Designing a nanobody against a DUF3293 protein

The target is a DUF3293 domain-containing protein from Gammaproteobacteria. The site is a mostly helical surface with a loop at one edge.

Target sequence: MSDDLRGAFEATDYRVFLDNESHVLHIGAPCPEPLSDWLAHRAFTQCGWLITAYNPKAEQIDAACNQARDALLRAWAQRRAAAWLETVNEAPNGGWPDEPGVLVAGIEEGEIRAMGRRLDQAALVQIAAADSIELVWLDR

Starting nanobody: EVQLVESGGGLVQPGRSLTLSCAASGFTVGLFLMGWYRQAPGKQRELVAAIYDELTNLADSVKGRFTISRDNAKNSIYLQMNSLRPEDTALYYCAAGGQNSPSLYWGQGTQVTVSS

Structure prediction before any mutation:
Amino acid sequence: MSDDLRGAFEATDYRVFLDNESHVLHIGAPCPEPLSDWLAHRAFTQCGWLITAYNPKAEQIDAACNQARDALLRAWAQRRAAAWLETVNEAPNGGWPDEPGVLVAGIEEGEIRAMGRRLDQAALVQIAAADSIELVWLDR
Amino acid sequence: EVQLVESGGGLVQPGRSLTLSCAASGFTVGLFLMGWYRQAPGKQRELVAAIYDELTNLADSVKGRFTISRDNAKNSIYLQMNSLRPEDTALYYCAAGGQNSPSLYWGQGTQVTVSS
Repeated sequence: MSDDLRGAFEATDYRVFLDNESHVLHIGAPCPEPLSDWLAHRAFTQCGWLITAYNPKAEQIDAACNQARDALLRAWAQRRAAAWLETVNEAPNGGWPDEPGVLVAGIEEGEIRAMGRRLDQAALVQIAAADSIELVWLDR
Repeated sequence: EVQLVESGGGLVQPGRSLTLSCAASGFTVGLFLMGWYRQAPGKQRELVAAIYDELTNLADSVKGRFTISRDNAKNSIYLQMNSLRPEDTALYYCAAGGQNSPSLYWGQGTQVTVSS
């Protein structure tokens, strides 16, 4: 894990779509109140988790492969999560294409970590109620 | 030398069934993301079904009619197509995504034509 990769993830805007609005999350910032309320009603004591299937190992791959990976992730979220929201990861300055994903509630940490590793993702974004938004690295 | 060979296409009447097969060589299907895509004349290629590990997905247009499966012993995946409609007419491709490749490997395709 390089400082450049950590910096890119920390500079990324993590957009979450809720109730016909979007909320941009930033690593290290507090969770916006509407999203914190959404999680509290659905996760109680659990965290929300933002995950994408796009561009495994932070390496761009072709669109058809990303499409299939994203379809598999969404099918999983629909079966396993208590609730989920659509998301888009937006790199600053257009240096990286947008990455669709999901924010899931009601998934245990062990399960979401296993899913992130299955999808070869470098990191997840953890949204804890009333706490700052954090990266959780999967490759140690 | 990854190879994907599709078979099972043909001309069928609406409401009937077909099973497409994709035999893989050069890799183990159970370790790869595998999928079925289709392309009708004048249309963009679209994802029909995907399977990876224990995960599966079916496009909304085929849910309830199609299923995807994998047979590791035959190193193959299948697309079971029931209740076929004229709108399912397309060239169907098998595709595989490997760990060390940024793109999918593609078969040559098998034609499915649904016509009365």

Numbering runs sequentially along each chain, not by an antibody scheme. Every structure and outcome here comes from computation, with no assay behind it.

At the start, binder Leu33, Tyr37, Leu47, Ala50 and Asn57 cover the target helix carrying Ala64, Ala68 and Leu72. Binder residues 52 to 55, in CDR2, gather around target Arg118, while CDR3 meets target Ile61, Asp62, Ala64 and Cys65. Each round mutates the incumbent, the best design so far.

1. True or false: relative to the start, E54Q+P102V+S103K would favor binding. Result: False; it is predicted to disfavor binding. Binder Gln54 loses the salt bridge to target Arg118. In CDR3, Val102 keeps its backbone hydrogen bond to target Asp62 but leaves target Ile61, and binder Lys103 only grazes that aspartate. Removing negative charge near the arginine may contribute. The start remains the incumbent.

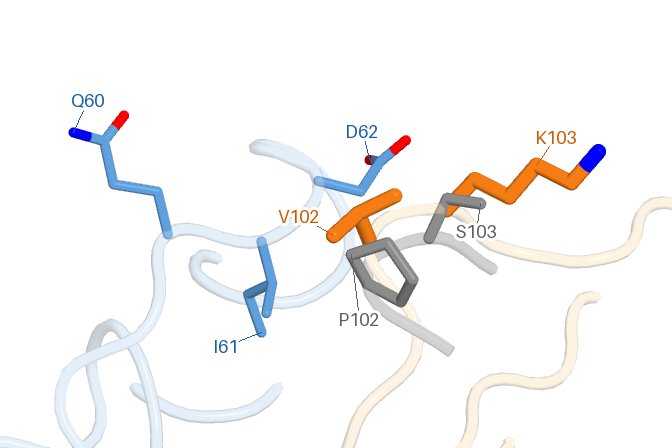
P102V and S103K beside target Gln60, Ile61 and Asp62, with old side chains gray, new ones orange and target residues blue. These views use one predicted model apiece and draw its polar contacts as dashes; the description keeps to bonds found in a majority of the models.

2. What happens to binding with D53W+T56S+P102N? Result: Predicted binding is roughly unchanged, so the incumbent stays. Binder Trp53 still rests against target Arg118, without the salt bridge, and binder Ser56 remains peripheral. Binder Asn102 preserves proline's contacts. The neighboring binder Glu54 may supply enough charge.

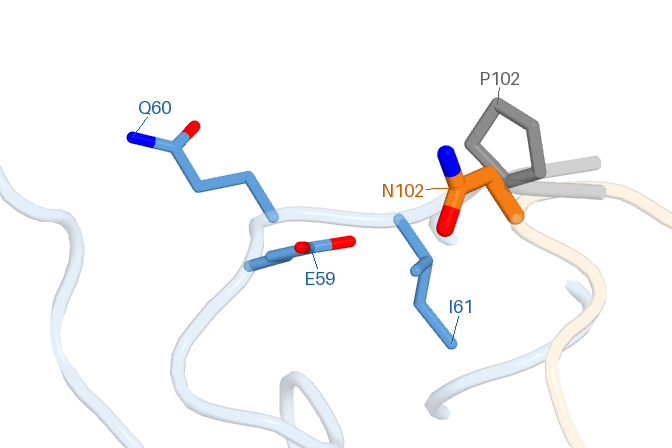
P102N beside target Glu59, Gln60 and Ile61.

3. Any binding benefit from I51D+Y52M+S103I? Result: None; it is a predicted liability. Binder Met52 lies against target Leu72, giving up tyrosine's packing and hydrogen bond with target Arg118. Binder Ile103 loses contact with target Asp62. Position 51 usually faces a nanobody's core, so aspartate there may unsettle the fold.

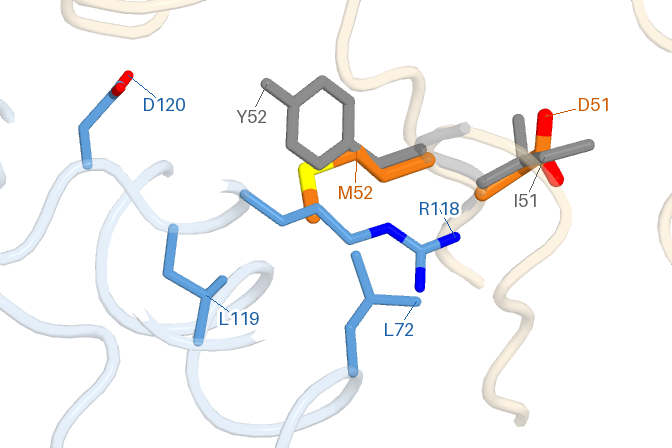
Y52M and I51D with target Leu72 and Arg118.

4. True or false: L33R+Y52H+L55M would favor binding. Result: False; predicted binding is far weaker, and the nanobody has no reliable placement. In the incumbent, Leu33 covers target Ala68, Arg69 and Leu72, while binder Tyr52 and Leu55 meet target Arg118. A new arginine plausibly suits that first, largely nonpolar patch poorly, though its effect is not isolated.

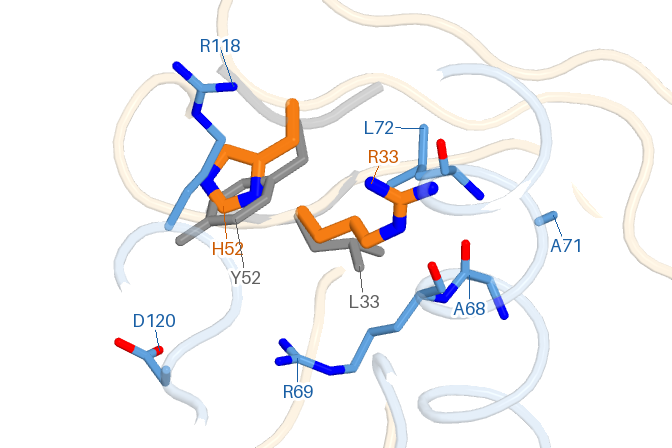
L33R and Y52H overlaid on the earlier pose, with target Ala68, Arg69, Leu72 and Arg118.

5. What happens to binding if we go with N57G+G97H+S103Y? Result: It is predicted to improve, and this becomes the incumbent. Binder His97 gains packing against target Cys65, as binder Ala50 does against target Ala68. Binder Gly57 gives up asparagine's hydrogen bond to target Ala71, and binder Tyr103 leaves target Asp62. Filling space at 97 while clearing it at 57 may seat the helix better.

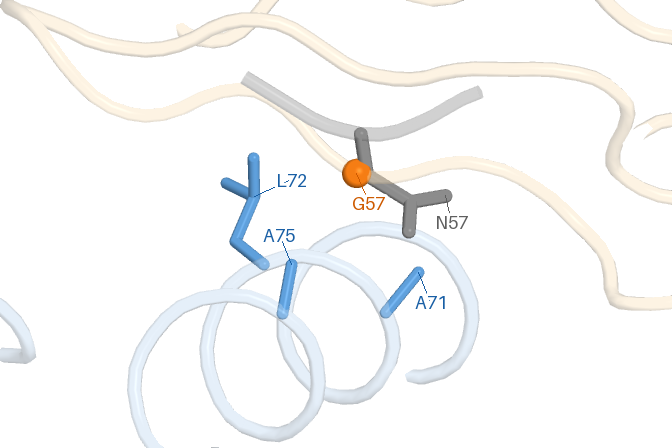
N57G beside target Ala71, Leu72 and Ala75.

6. Any binding benefit from D53E+E54D+G98T? Result: Yes, a predicted benefit, and all three mutations carry forward. Going into this round, only binder Asp53 holds a steady salt bridge to target Arg118; now Glu53 and Asp54 both do. Charge is unchanged, so side-chain reach may be what matters. Binder Thr98 makes no lasting contact.

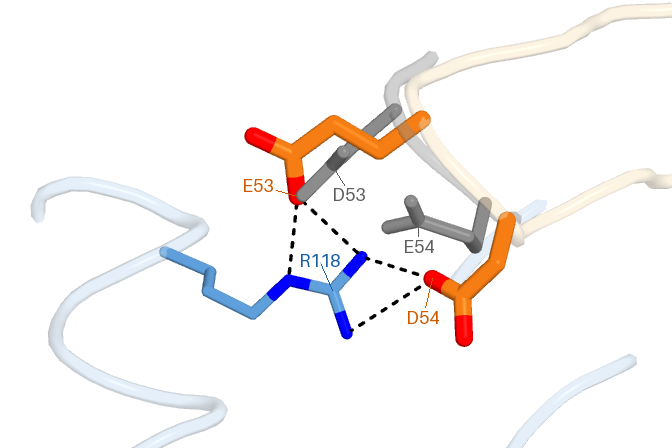
D53E and E54D beside target Arg118.

7. True or false: S101M+P102K+L104P would favor binding. Result: False; predicted binding is about the same, and the incumbent stays. Binder Met101 takes over from position 102, packing against target Ile61 and bonding to the backbone of target Asp62. Binder Pro104 exchanges target Ala64 and Cys65 for Asp62. Gains and losses appear to cancel.

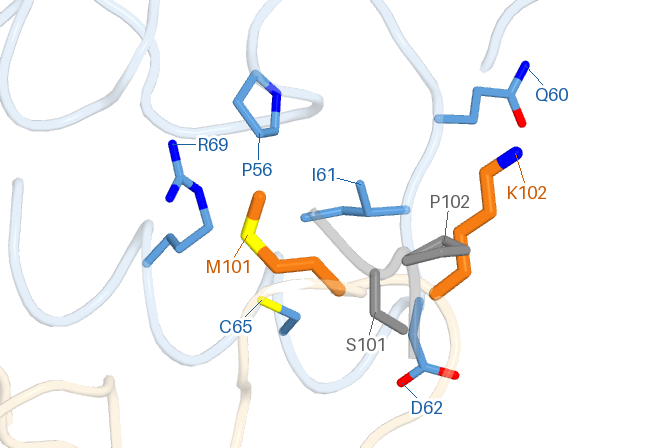
S101M and P102K with target Pro56, Ile61, Asp62 and Cys65.

8. What happens to binding with Y52F+N100G+S101M? Result: Little changes in the prediction, and nothing is kept. Binder residue 52 by now only brushes target Leu72 and Arg118, with or without its hydroxyl. Binder Gly100 and Met101 stay unengaged, while Tyr103 replaces Pro102 against target Ile61 and Asp62. CDR3 seems able to meet this loop in several ways.

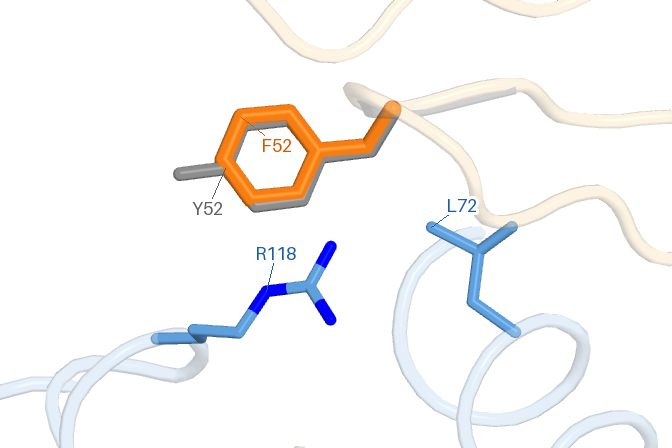
Y52F beside target Leu72 and Arg118.

9. Any binding benefit from L33V+G57I+P102Y? Result: None; it is a large predicted liability, with no dependable bound arrangement. Valine shortens binder residue 33, which covered target Ala68, Arg69 and Leu72, while isoleucine adds bulk at binder position 57 beside the same helix. Either could spoil the fit, as could replacing binder Pro102 against target Ile61.

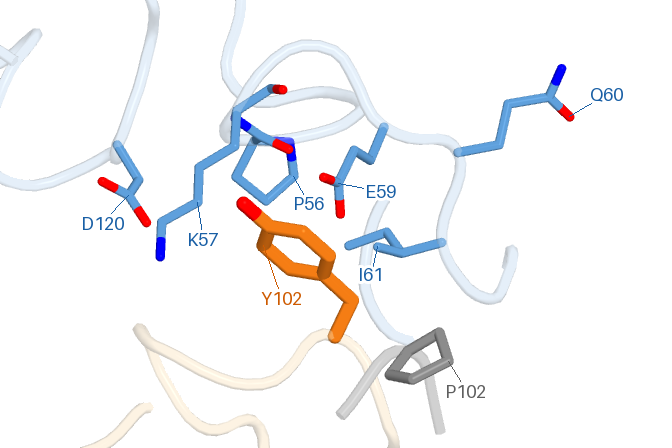
P102Y with target Pro56, Lys57, Gln60 and Ile61.

10. True or false: G57L+N100S+L104D would favor binding. Result: False; modelled binding is far weaker, and the pose is uncertain. Binder Asp104 puts a charge where leucine covered target Ala64 and Cys65, which is probably costly. Binder position 57 again gains bulk and may crowd the helix. Binder Asn100 had no stable contact to lose.

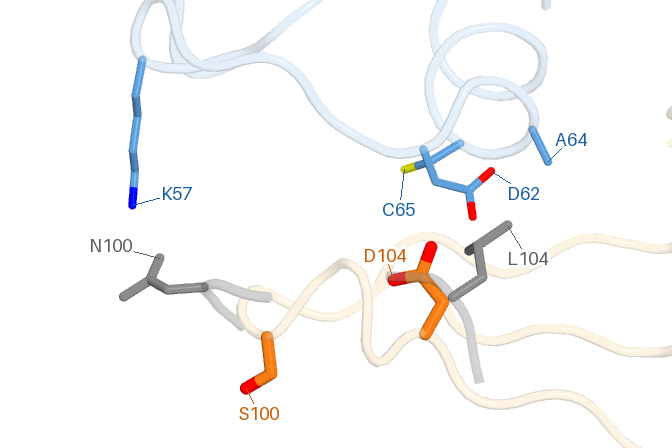
L104D and N100S overlaid on the earlier pose, with target Lys57, Asp62, Ala64 and Cys65.

11. What happens to binding if we go with D54E+L55F+L104F? Result: Predicted binding gets much weaker. Binder Glu54 keeps the salt bridge, and Phe104 keeps leucine's partners. Binder Phe55 still meets target Trp76 and Arg118 but loses Met115. The rings may fit less well than leucines, though the contacts hardly explain so large a drop.

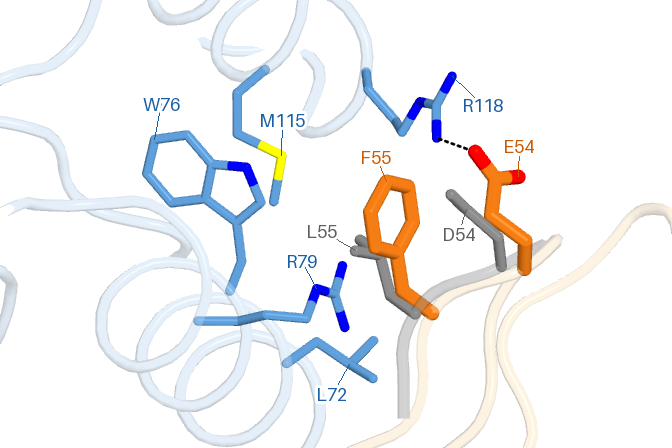
L55F and D54E with target Trp76, Met115 and Arg118.

12. Any binding benefit from A50Y+N100E+P102N? Result: None; the predicted loss is large. The pose shifts, and binder Tyr50 meets target Ala71 instead of Ala68 and Leu72. Binder Glu53 loses its salt bridge, Glu100 stays unengaged, and Asn102 trades the target loop for a hydrogen bond to target Arg69. A ring in alanine's tight space plausibly pushes the nanobody aside.

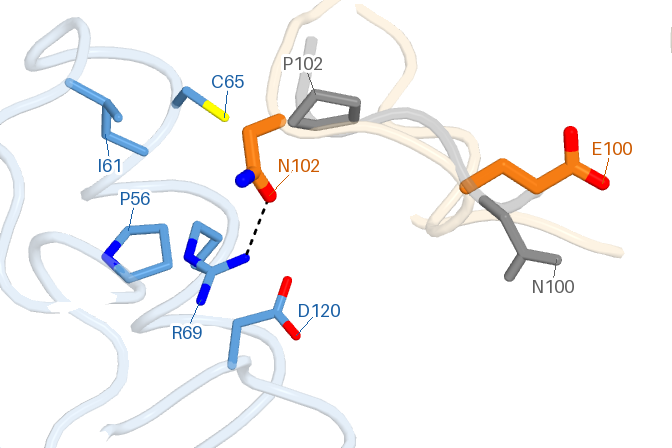
P102N and N100E with target Ile61, Cys65 and Arg69, the old binder overlaid on the new pose.

13. True or false: D54K+L55H+P102E would favor binding. Result: False; it is predicted to disfavor binding strongly, and no trustworthy pose emerges. Binder Lys54 may repel target Arg118, which aspartate paired with. Binder His55 brings polarity where leucine met target Trp76 and Met115, and binder Glu102 could put an acid near target Asp62.

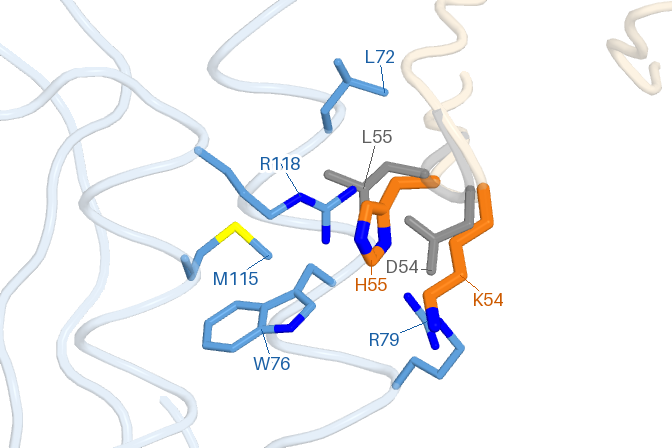
L55H and D54K overlaid on the earlier pose, with target Trp76, Met115 and Arg118.

14. What happens to binding with L31D+Q99S+P102K? Result: Computed binding holds roughly level, so the incumbent stays. Binder positions 31 and 99 have no steady partner before or after. Binder Lys102 releases target Ile61 and Asp62, while binder Leu104 moves from target Ala64 and Cys65 to Asp62. Proline's contacts therefore look dispensable.

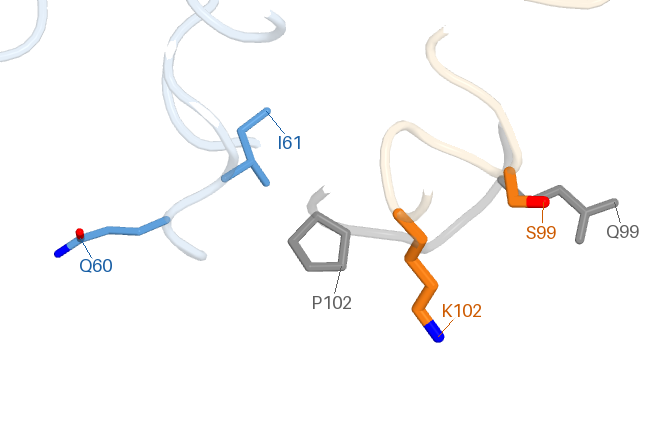
P102K and Q99S with target Gln60 and Ile61.

15. Any binding benefit from I51V+E53T+P102S? Result: None; weaker binding is predicted. Binder Thr53 offers target Arg118 a hydrogen bond in place of a salt bridge. Binder Ser102 leaves the target loop, and Val51 remains marginal. Similar losses are tolerated separately in rounds 2 and 14, so the cause is unclear.

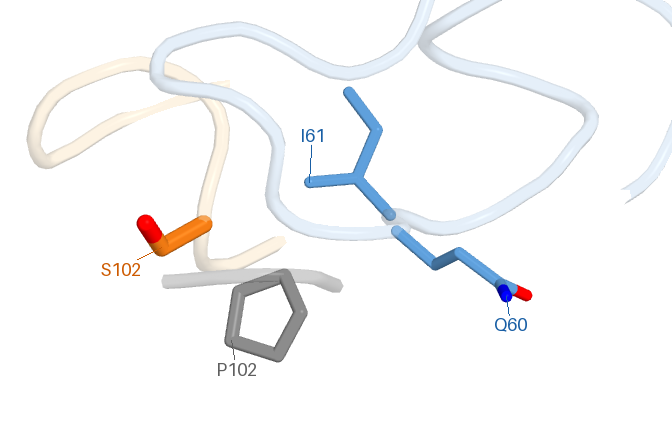
P102S beside target Gln60 and Ile61.

16. True or false: Y52Q+H97V+L104F would favor binding. Result: False; binding is expected to weaken. Binder Val97 scarcely reaches target Cys65, where histidine packed, and binder Pro102 loses the target loop. Binder Phe104 retains leucine's contacts, and the backbone of Gln52 gains a hydrogen bond to target Arg118. Looser CDR3 packing may outweigh that gain.

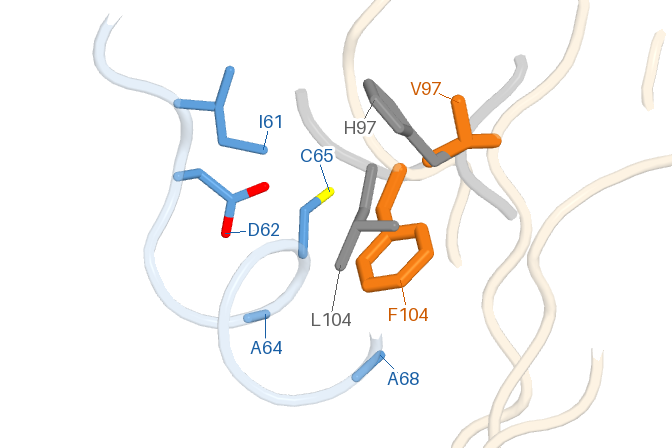
L104F and H97V with target Asp62, Ala64 and Cys65.

17. What happens to binding if we go with I51P+E53Y+N100Q? Result: Predicted binding falls sharply, with no convincing placement. Tyrosine at binder position 53 cannot form glutamate's salt bridge to target Arg118, and binder Pro51 may distort the strand leading into CDR2. Binder position 100, previously unengaged, is a less likely cause.

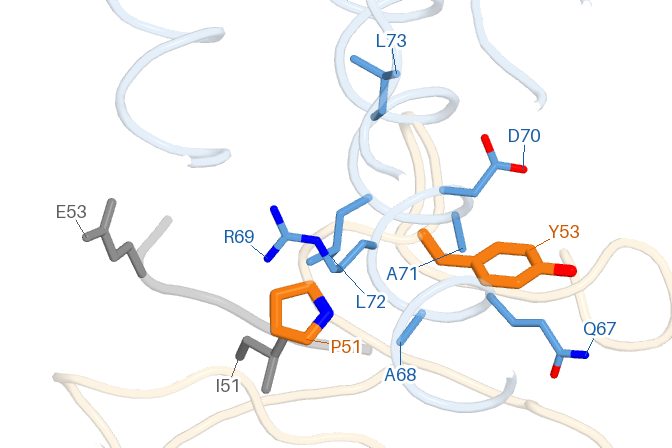
E53Y and I51P overlaid on the earlier pose, with target Ala68, Ala71 and Leu72.

The best design is the incumbent from round 6, carrying D53E+E54D+N57G+G97H+G98T+S103Y. It is predicted to bind far better than the start, with a confidently modelled interface.

Final sequence: EVQLVESGGGLVQPGRSLTLSCAASGFTVGLFLMGWYRQAPGKQRELVAAIYEDLTGLADSVKGRFTISRDNAKNSIYLQMNSLRPEDTALYYCAAHTQNSPYLYWGQGTQVTVSS

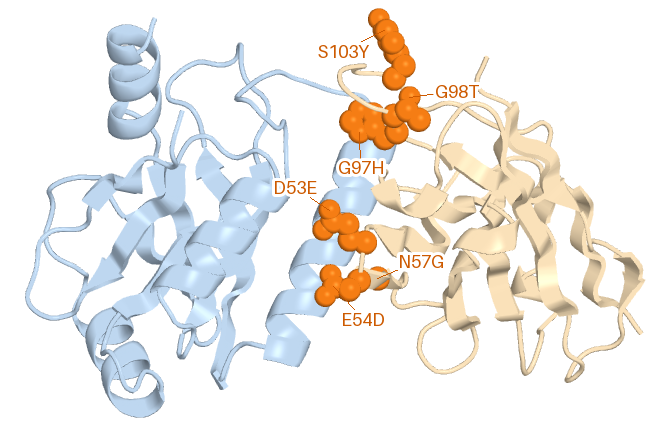
The final complex, with the target pale blue, the binder pale orange and side chains that differ from the start as orange spheres.

So what does this target want? Mutations always come in groups here, so single-position preferences are inferences. Along the target helix from Ala64 to Leu72, the predictions favor close, mostly nonpolar packing: binder Leu33 and Leu104, small Ala50 and Gly57, and His97 against target Cys65, supported by framework Tyr37, Leu47 and Trp106. At target Arg118 they favor the binder acids Glu53 and Asp54, with Leu55 reaching target Trp76 and Met115. Binder positions 99 to 102 are more forgiving.

The predictions disfavor designs with bulk at binder positions 50 or 57, replacements for Leu33 or Leu55, a positive charge at 54, aspartate or phenylalanine at 104, or changes to Ile51.